A binder at this site has to cover exposed hydrocarbon while satisfying the charged and polar groups around it. The target, a bacterial endonuclease domain-containing protein, presents a helical face on which leucines lie among glutamates and a glutamine, next to a loop bearing a phenylalanine and an arginine.

Target sequence: MRWRASVTVQTRARQLRQEMTSAEQKLWRHLRLGQFRGTHFRRQHAVGRFIVDFFCPKAKLVIEIDGDTHAVQAEYDAERTRWLREQKGYRVIRFTNQEVHHYIESVLQRILEALEE

Starting binder, a nanobody (VHH) of 124 residues: QVQLVESGGGLVQAGGSLRLSCAASGRTYSVLYMGWFRQAPGKEREFVAAIFTIIGNTYYADSVKGRFTISRDNAKNTVYLQMNSLKPEDTAVYYCAAARYRDPATGRFENAYWGQGTQVTVSS

The two are predicted to dock like this:
């Protein structure tokens, strides 16, 4: 049975459409349109083979919102972070979904601190 | 340093309304919370209301919820406290405060800048 061809086509179409998690949508609401202390952020920004959640070009700052972490996911995230830092010179800060949903003021404070560096 | 100047205090009858203002100047980018505290004679200073200036989230003491509203002028470093349905128990010196950090459990501002205070007296 080769239903994978139909599912693969639908999956590829979905892969071309960017979908943000609820935590990403919540944070983007505060970062978009330069409203965060006049700072411009991009969402779903492509860097090499990766798509990062949020990026500030002026500060070379990447912001990532991570889901629940397993050992394999943690290793992949560490490799991705290392590549961004070493190959692009970007700084990377990470938040959990829980932090964004329940501690948004702390999240925004940490982003502001990173921009002030 | 941040300087805070309050205005709008005075004498008002119970059930009446009053609006306090607090203008901030100086290094205001260093603070993220502005708010109001009050101190009645012989009592500890207590939290009244606060606003997180980045996104406008507001917080109120239970004793003033539904009666007081904190707001901020987006074009100015000024916060307001609209006090409605005033009671004699609201009589106090009201202090404007500004800080970078707020303890969410207690409402306390950490390492805050304080205004000089403005007297609010609510007569019966």
């Amino acid at each position: 049975m080769r239903w994978r061809a139909s599912v693969t086509v639908q999956t590829r179409a979905r892969q071309l459409r960017q979908e943000m998690t609820s935590a990403e949508q919540k944070l983007w609401r505060h970062l978009r349109l330069g409203q965060f202390r006049g700072t411009h952020f991009r969402r779903q920004h492509a860097v090499g083979r990766f798509i990062v959640d949020f990026f500030c070009p002026k500060a070379k700052l990447v912001i990532e919102i991570d889901g629940d972490t397993h050992a394999v996911q943690a290793e992949y995230d560490a490799e991705r972070t290392r590549w961004l830092r070493e190959q692009k010179g970007y700084r990377v800060i990470r938040f959990t979904n829980q932090e964004v949903h329940h501690y948004i003021e702390s999240v925004l404070q940490r982003i502001l601190e990173a921009l002030e560096e | 340093q941040v300087q805070l100047v309050e205005s709008g205090g005075g004498l008002v009858q119970a059930g009446g309304s009053l609006r306090l203002s607090c203008a901030a100047s100086g290094r205001t980018y260093s603070v993220l919370y502005m708010g109001w505290f009050r101190q009645a004679p012989g009592k500890e200073r207590e939290f009244v209301a606060a606003i997180f200036t980045i996104i406008g989230n507001t917080y109120y003491a239970d004793s003033v919820k539904g009666r007081f509203t904190i707001s901020r002028d987006n074009a100015k470093n000024t916060v307001y406290l609209q006090m409605n349905s005033l009671k004699p128990e609201d009589t106090a010196v009201y202090y404007c405060a500004a800080a970078r950090y707020r303890d969410p459990a207690t409402g306390r501002f950490e390492n805050a800048y304080w205004g000089q205070g403005t007297q609010v007296t609510v007569s019966s």

All structures and binding outcomes here are computed predictions, not measurements. Numbering is sequential along each chain and follows no antibody scheme. Every mutation is made on the binder, starting from the baseline, the best design so far.

Trial 1 makes Y29W + T53V + Y59R. In CDR1, Tyr29 rests against target Arg37 and forms a backbone hydrogen bond with it. In CDR2, Thr53 has no steady contact, and Tyr59 packs against and hydrogen-bonds to target Glu105. The variant probably binds better, by the prediction, and becomes the baseline. Trp29 keeps the loop contacts and reaches target Leu112 and Glu116, Val53 grazes target Arg37, and Arg59 forms a salt bridge with target Glu105. Binder Ile55 also gains contact with target Ile104. Broader packing and charge pairing may both help, but no mutation is isolated.

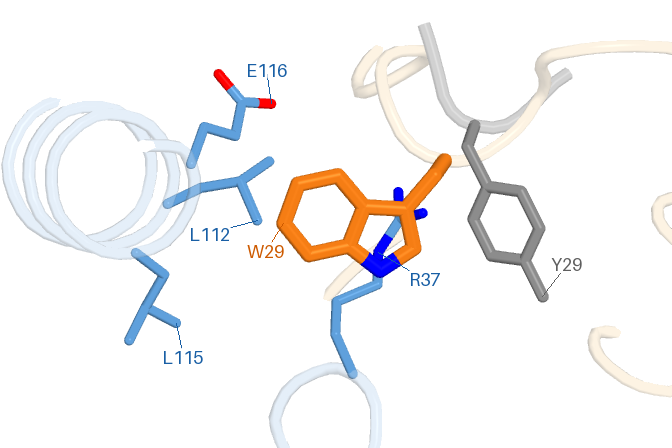
Y29W beside target Arg37, Leu112, Leu115 and Glu116, with the old side chain gray, the new one orange and target residues blue. Here and below, any dashes link polar atoms that lie close in one sampled model; some don't hold up in repeat predictions, and the text doesn't count them.

Trial 2 makes L32F + Y33R + F52Y. Binder Leu32 lies against target Gln109 and Leu112, Tyr33 hydrogen-bonds to target Glu105, and Phe52 covers target Glu105 and Leu108. Due to these mutations, the predicted interaction is severely undermined. No reliable pose emerges. Added bulk may crowd the helical face, outweighing any attraction between the new arginine and the glutamate.

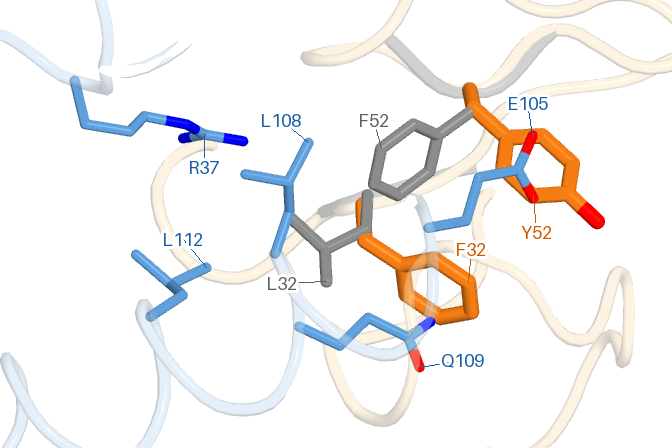
L32F and F52Y overlaid on the baseline pose, near target Glu105, Leu108, Gln109 and Leu112.

Trial 3 makes Y33N + F52L + R100Y + Y101T. Binder Tyr33 and Phe52 both meet target Glu105. In CDR3, Arg100 pairs with target Glu116, while Tyr101 touches target Gln109 and hydrogen-bonds to Glu113. The variant's modelled engagement with the target likely fades sharply. Its placement is uncertain, but shortening three aromatics and removing a charge plausibly leaves several glutamates without partners.

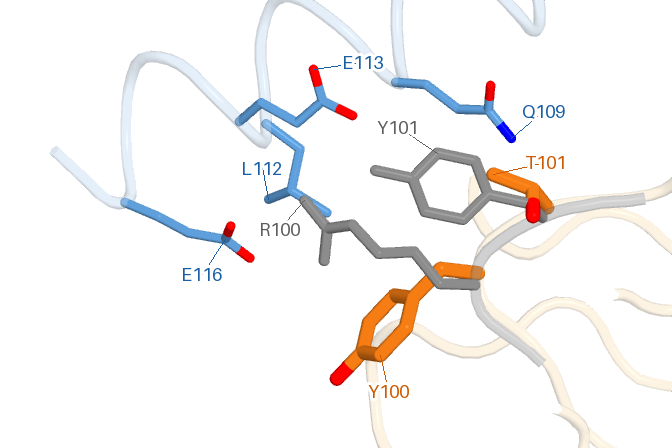
R100Y and Y101T overlaid on the baseline pose, near target Gln109, Leu112, Glu113 and Glu116.

Trial 4 makes L32V + I55K + Y101W. Binder Leu32 and Tyr101 share target Gln109, and Ile55 sits against target His30, Ile104 and Leu108. Predicted affinity is greatly decreased relative to the baseline. The new contacts cannot be assigned. Lysine may be costly on this largely nonpolar patch, though either size change could also spoil the fit.

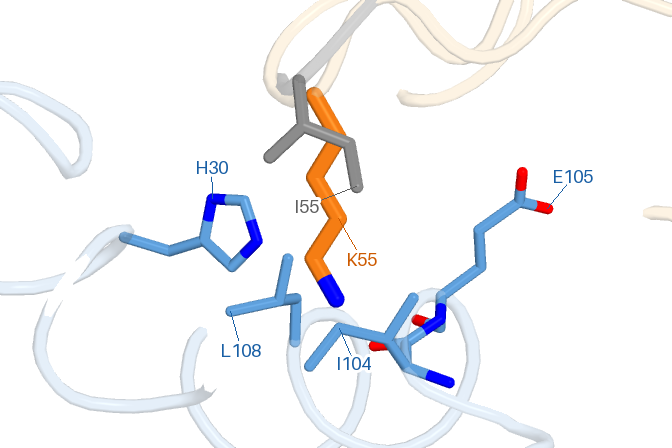
I55K overlaid on the baseline pose, near target His30, Ile104, Glu105 and Leu108.

Trial 5 makes W29Y + R59Y + R102Y + R108E. Binder Trp29 spans target Arg37, Leu112 and Glu116, and Arg59 pairs with target Glu105; binder Arg102 and Arg108 have no lasting contacts. According to the prediction, the variant binds about as well as the baseline, which is retained. Tyr29 reaches the same partners as tryptophan, Tyr59 recovers its packing and hydrogen bond, and the CDR3 replacements stay off the target. Tolerance of both reversions hints that Val53 matters in trial 1, although the CDR3 mutations could mask a loss.

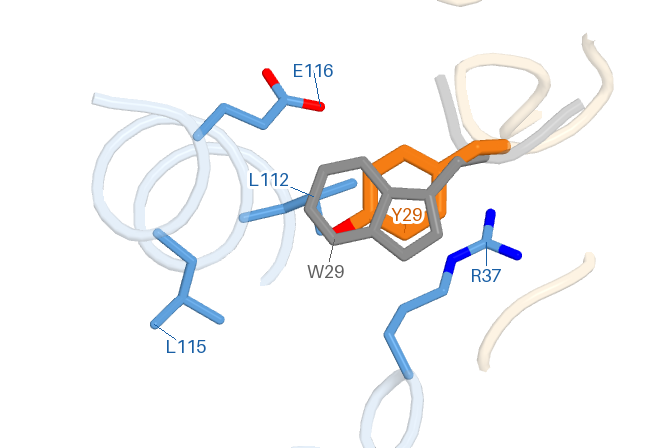
W29Y beside target Arg37, Leu112, Leu115 and Glu116.

Trial 6 makes I55T, replacing the isoleucine that touches target His30, Ile104 and Leu108. Set against the baseline, the variant is a weaker predicted binder. It has no dependable pose. Threonine is smaller and more polar, so it may cover this patch less well in this background.

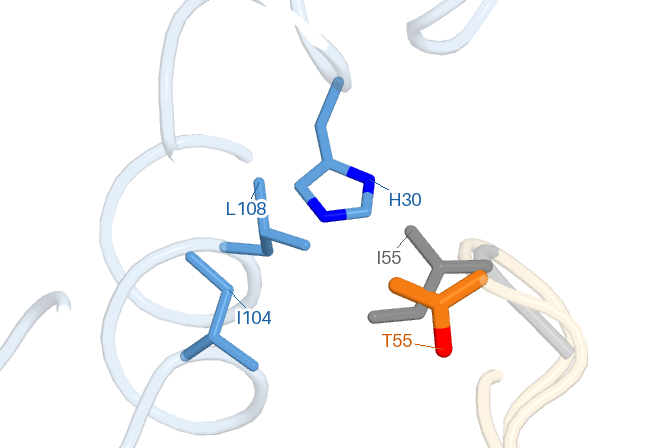
I55T beside target His30, Ile104 and Leu108.

Trial 7 makes L32I + I55R + R100M. Binder Leu32 contacts target Gln109 and Leu112, Ile55 covers the patch around target Ile104, and Arg100 pairs with target Glu116. The variant is predicted to bind far worse. No clear arrangement results. Possible causes are a lost salt bridge, a charge on nonpolar surface and altered branching at position 32.

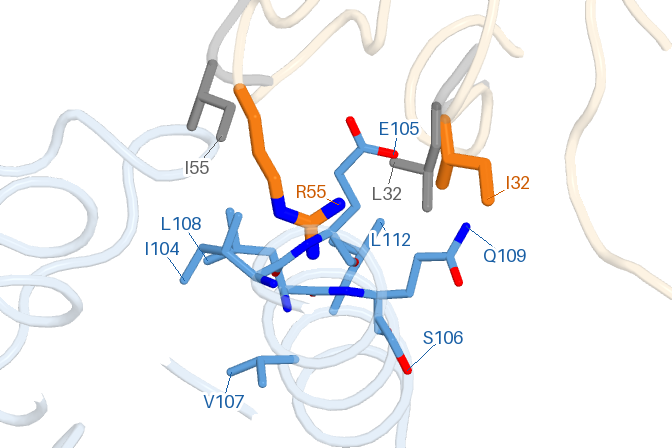
I55R and L32I overlaid on the baseline pose, near target Ile104, Leu108, Gln109 and Leu112.

Trial 8 makes V31D + I54Q + R59A. Binder Val31 has a backbone hydrogen bond to target Arg37, Ile54 leans on target Phe36 and Arg37, and Arg59 pairs with target Glu105. With these mutations, the computed interaction is badly undermined. The pose is unresolved. Glutamine may suit the phenylalanine less well than isoleucine does, and alanine offers the glutamate no polar partner.

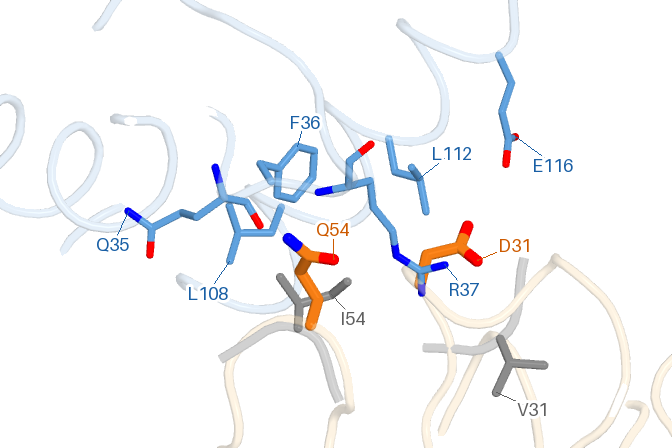
V31D and I54Q overlaid on the baseline pose, near target Phe36, Arg37, Leu108 and Leu112.

Trial 9 makes V31T + I55T + R102F + A105V. Binder Val31 bonds through its backbone to target Arg37, and Ile55 touches target His30, Ile104 and Leu108; binder Arg102 and Ala105 lack steady contacts. Modelled engagement likely intensifies, and all four mutations enter the baseline. Thr31 keeps the backbone bond, Thr55 packs only against target His30, and Phe102 and Val105 remain off the target. Binder Ile54 now reaches target Leu108, and Arg100 gains a hydrogen bond to target Gln109. Because I55T alone is unfavorable, its companions presumably compensate for it or change its setting, perhaps by adjusting the loops.

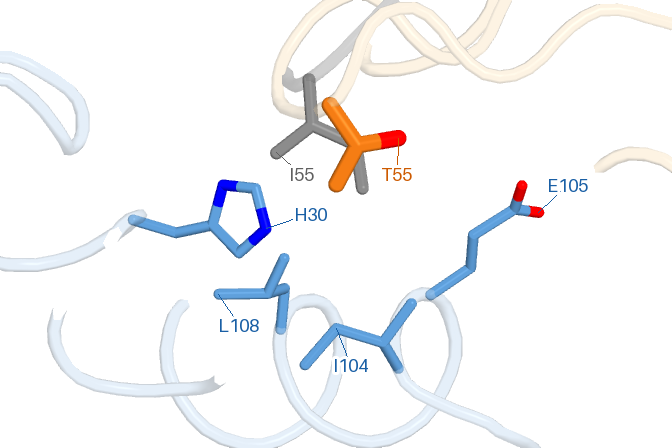
I55T beside target His30, Ile104, Glu105 and Leu108.

Trial 10 makes F52K, replacing the ring that lies over target Glu105 and Leu108. Computed affinity falls far below that of the baseline. No trustworthy pose is found. Although lysine could in principle pair with the glutamate, the position appears to need nonpolar coverage of the leucine and of the glutamate's hydrocarbon stem.

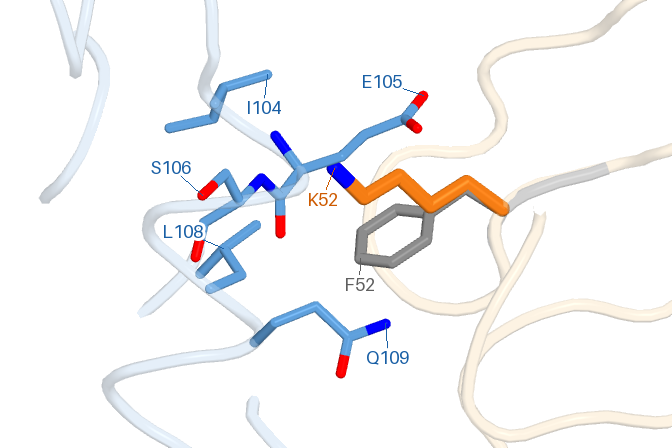
F52K overlaid on the baseline pose, near target Ile104, Glu105, Leu108 and Gln109.

Trial 11 makes W29R. In this baseline, Trp29 packs against target Arg37, Leu112, Leu115 and Glu116, with hydrogen bonds to the first and last. According to the prediction, the variant binds much worse than the baseline. Arg29 holds on to target Arg37 and adds hydrogen bonds to that residue's backbone and to target Thr39, but leaves the helix. Binder Arg100 also loses its bond to target Gln109. Extra loop bonds apparently cannot replace an aromatic ring bridging loop and helix.

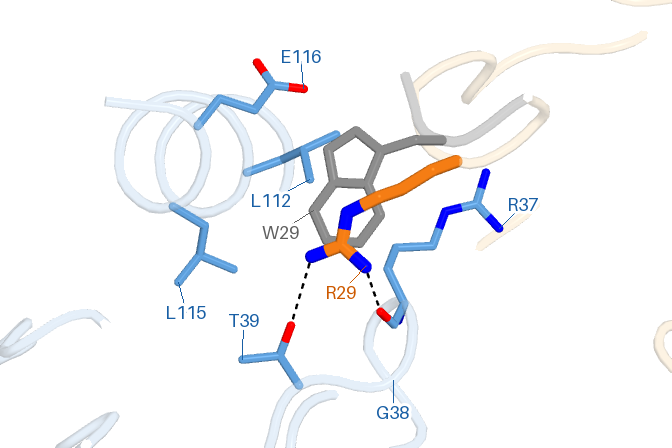
W29R with target Arg37, Thr39, Leu112, Leu115 and Glu116.

Trial 12 makes V53S, at a valine that only brushes target Arg37. Set against the baseline, the variant is a much weaker predicted binder. It cannot be placed reliably, and so slight a contact does not explain the loss. Valine may instead support the shape of CDR2 between binder Phe52 and Ile54.

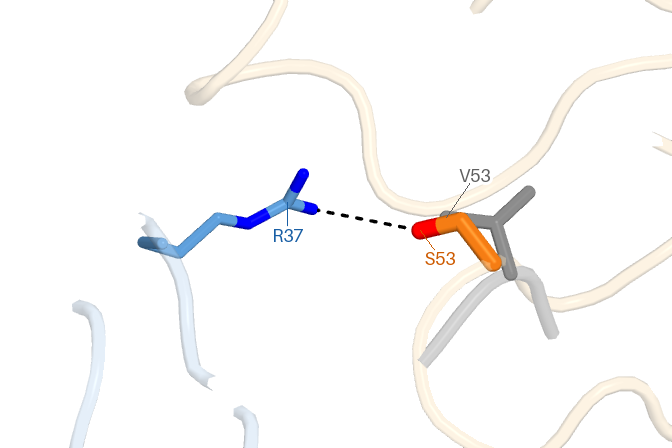
V53S beside target Arg37.

Trial 13 makes A112P, at a CDR3 alanine with no steady target contact. The variant probably binds better, as modelled, and becomes the baseline. Binder Pro112 has no steady contact either, so direct interactions do not explain the gain. Proline restricts the backbone and may hold CDR3 in a favorable conformation.

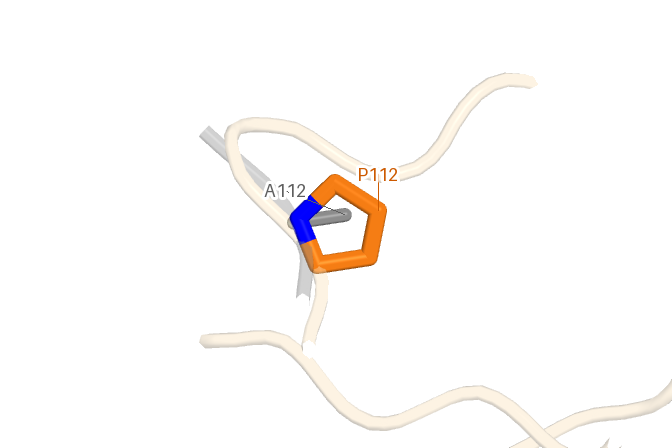
A112P on the binder, with no target residue close enough to be drawn.

Trial 14 makes V53Y, again at the valine that skims target Arg37. Due to this mutation, the predicted interaction is heavily undermined. No credible pose remains. Since both serine and tyrosine fare poorly, the position seems to require a compact nonpolar side chain, perhaps for packing within the binder.

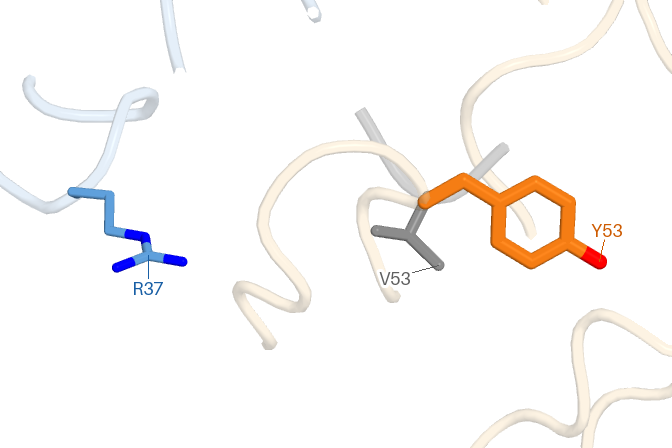
V53Y beside target Arg37.

Trial 15 makes F52V + V53I + R100Y + Y101D. Binder Phe52 covers target Glu105 and Leu108, Val53 grazes target Arg37, and Tyr101 meets target Gln109 and Glu113. Binder Arg100 now hydrogen-bonds to target Gln109, rests on Leu112 and forms salt bridges with Glu113 and Glu116. Modelled engagement likely fades steeply. The geometry is uncertain, but removing a cation and adding aspartate near two glutamates should be unfavorable, as may the loss of the ring at 52.

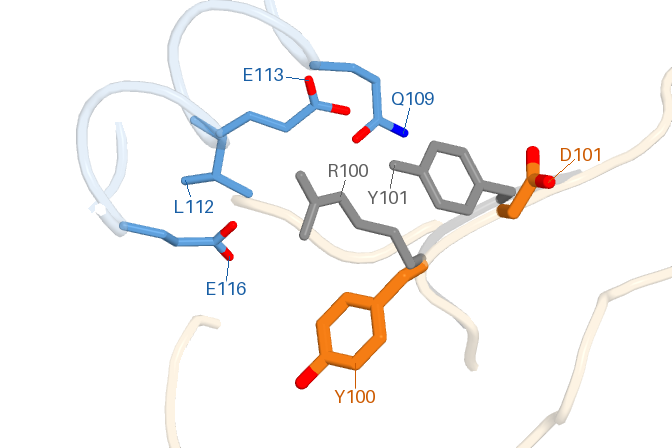
R100Y and Y101D overlaid on the baseline pose, near target Gln109, Leu112, Glu113 and Glu116.

Trial 16 makes F52K + R59H + R100H. Binder Phe52 and Arg59 converge on target Glu105, and Arg100 bridges target Glu113 and Glu116. Expected affinity is greatly decreased relative to the baseline, with no settled pose. Histidine is shorter than arginine and mostly neutral, so the salt bridges may suffer. However, F52K alone causes a large loss, leaving the histidines' effect unknown.

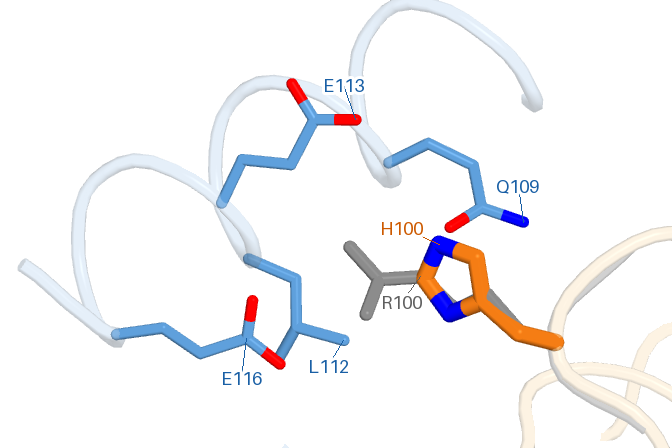
R100H overlaid on the baseline pose, near target Gln109, Leu112, Glu113 and Glu116.

Trial 17 makes S30G + L32F + R59T + Y101H. Binder Ser30 lightly touches target Leu112 and Glu116, Leu32 meets target Gln109 and Leu112, Arg59 pairs with target Glu105, and Tyr101 bonds to target Glu113. According to the prediction, the variant binds far worse than the baseline. Its contacts are unresolved. Glycine may loosen CDR1, phenylalanine may crowd the helix, and the shorter polar residues may miss their glutamates.

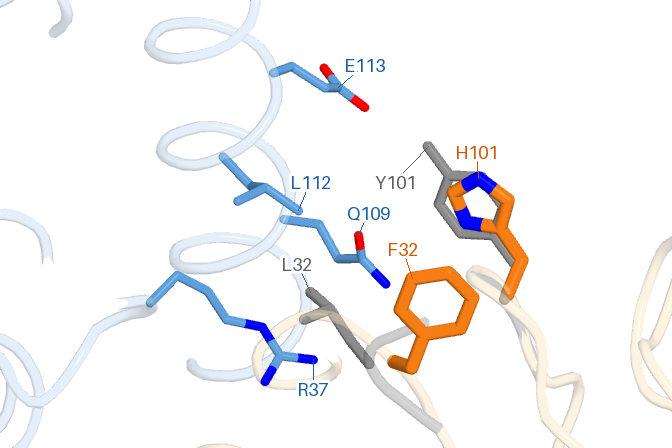
L32F and Y101H overlaid on the baseline pose, near target Arg37, Gln109, Leu112 and Glu113.

Trial 18 makes T28Q + L32W + Y101Q. Binder Thr28 forms a backbone hydrogen bond with target Arg37, while binder Leu32 and Tyr101 share target Gln109 and reach target Leu112 and Glu113, respectively. Set against the baseline, the variant is a far weaker predicted binder. No convincing pose emerges. A backbone bond could survive substitution, so an oversized residue at 32 or the missing ring at 101 seems the likelier cause.

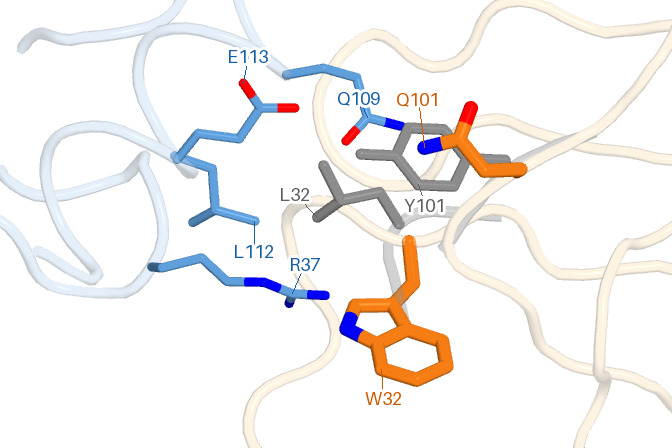
Y101Q and L32W overlaid on the baseline pose, near target Arg37, Gln109, Leu112 and Glu113.

The best design is that of trial 13, carrying Y29W + V31T + T53V + I55T + Y59R + R102F + A105V + A112P. It is predicted to bind far better than the starting nanobody, with moderate confidence in the modelled interface.

Final sequence: QVQLVESGGGLVQAGGSLRLSCAASGRTWSTLYMGWFRQAPGKEREFVAAIFVITGNTRYADSVKGRFTISRDNAKNTVYLQMNSLKPEDTAVYYCAAARYFDPVTGRFENPYWGQGTQVTVSS

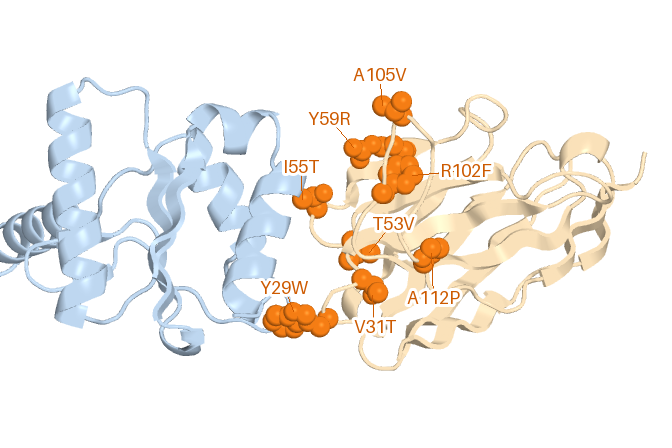
The whole final complex, with the target pale blue, the binder pale orange and side chains that differ from the start as orange spheres.

The predictions favor a binder that covers the target's leucines and supplies partners for the surrounding glutamates. In CDR1, this means an aromatic at 29, tryptophan or possibly tyrosine, linking target Arg37 to the helix around Leu112. Binder positions 28, 29 and 31 hold that arginine through backbone hydrogen bonds, and binder Leu32 covers target Gln109 and Leu112. In CDR2, Phe52 and Ile54 provide nonpolar contact with target Leu108, and valine is preferred between them despite its marginal contact. Threonine at 55 is accepted alongside the other mutations of trial 9, but not alone.

On the polar side, the favored arrangement surrounds target Glu105 with binder Tyr33, Asn57 and Arg59, where tyrosine may substitute for the arginine. Binder Arg100 and Tyr101 serve target Gln109, Glu113 and Glu116, and proline at binder position 112 helps without a steady contact. The clearest things to avoid are a positive charge in place of the ring at 29 or 52, and serine or tyrosine at 53. Less certainly, because these occur only in combinations, the predictions also disfavor reshaping binder Leu32, putting a polar residue at 54 or a cation at 55, and replacing binder Tyr33, Arg100 or Tyr101.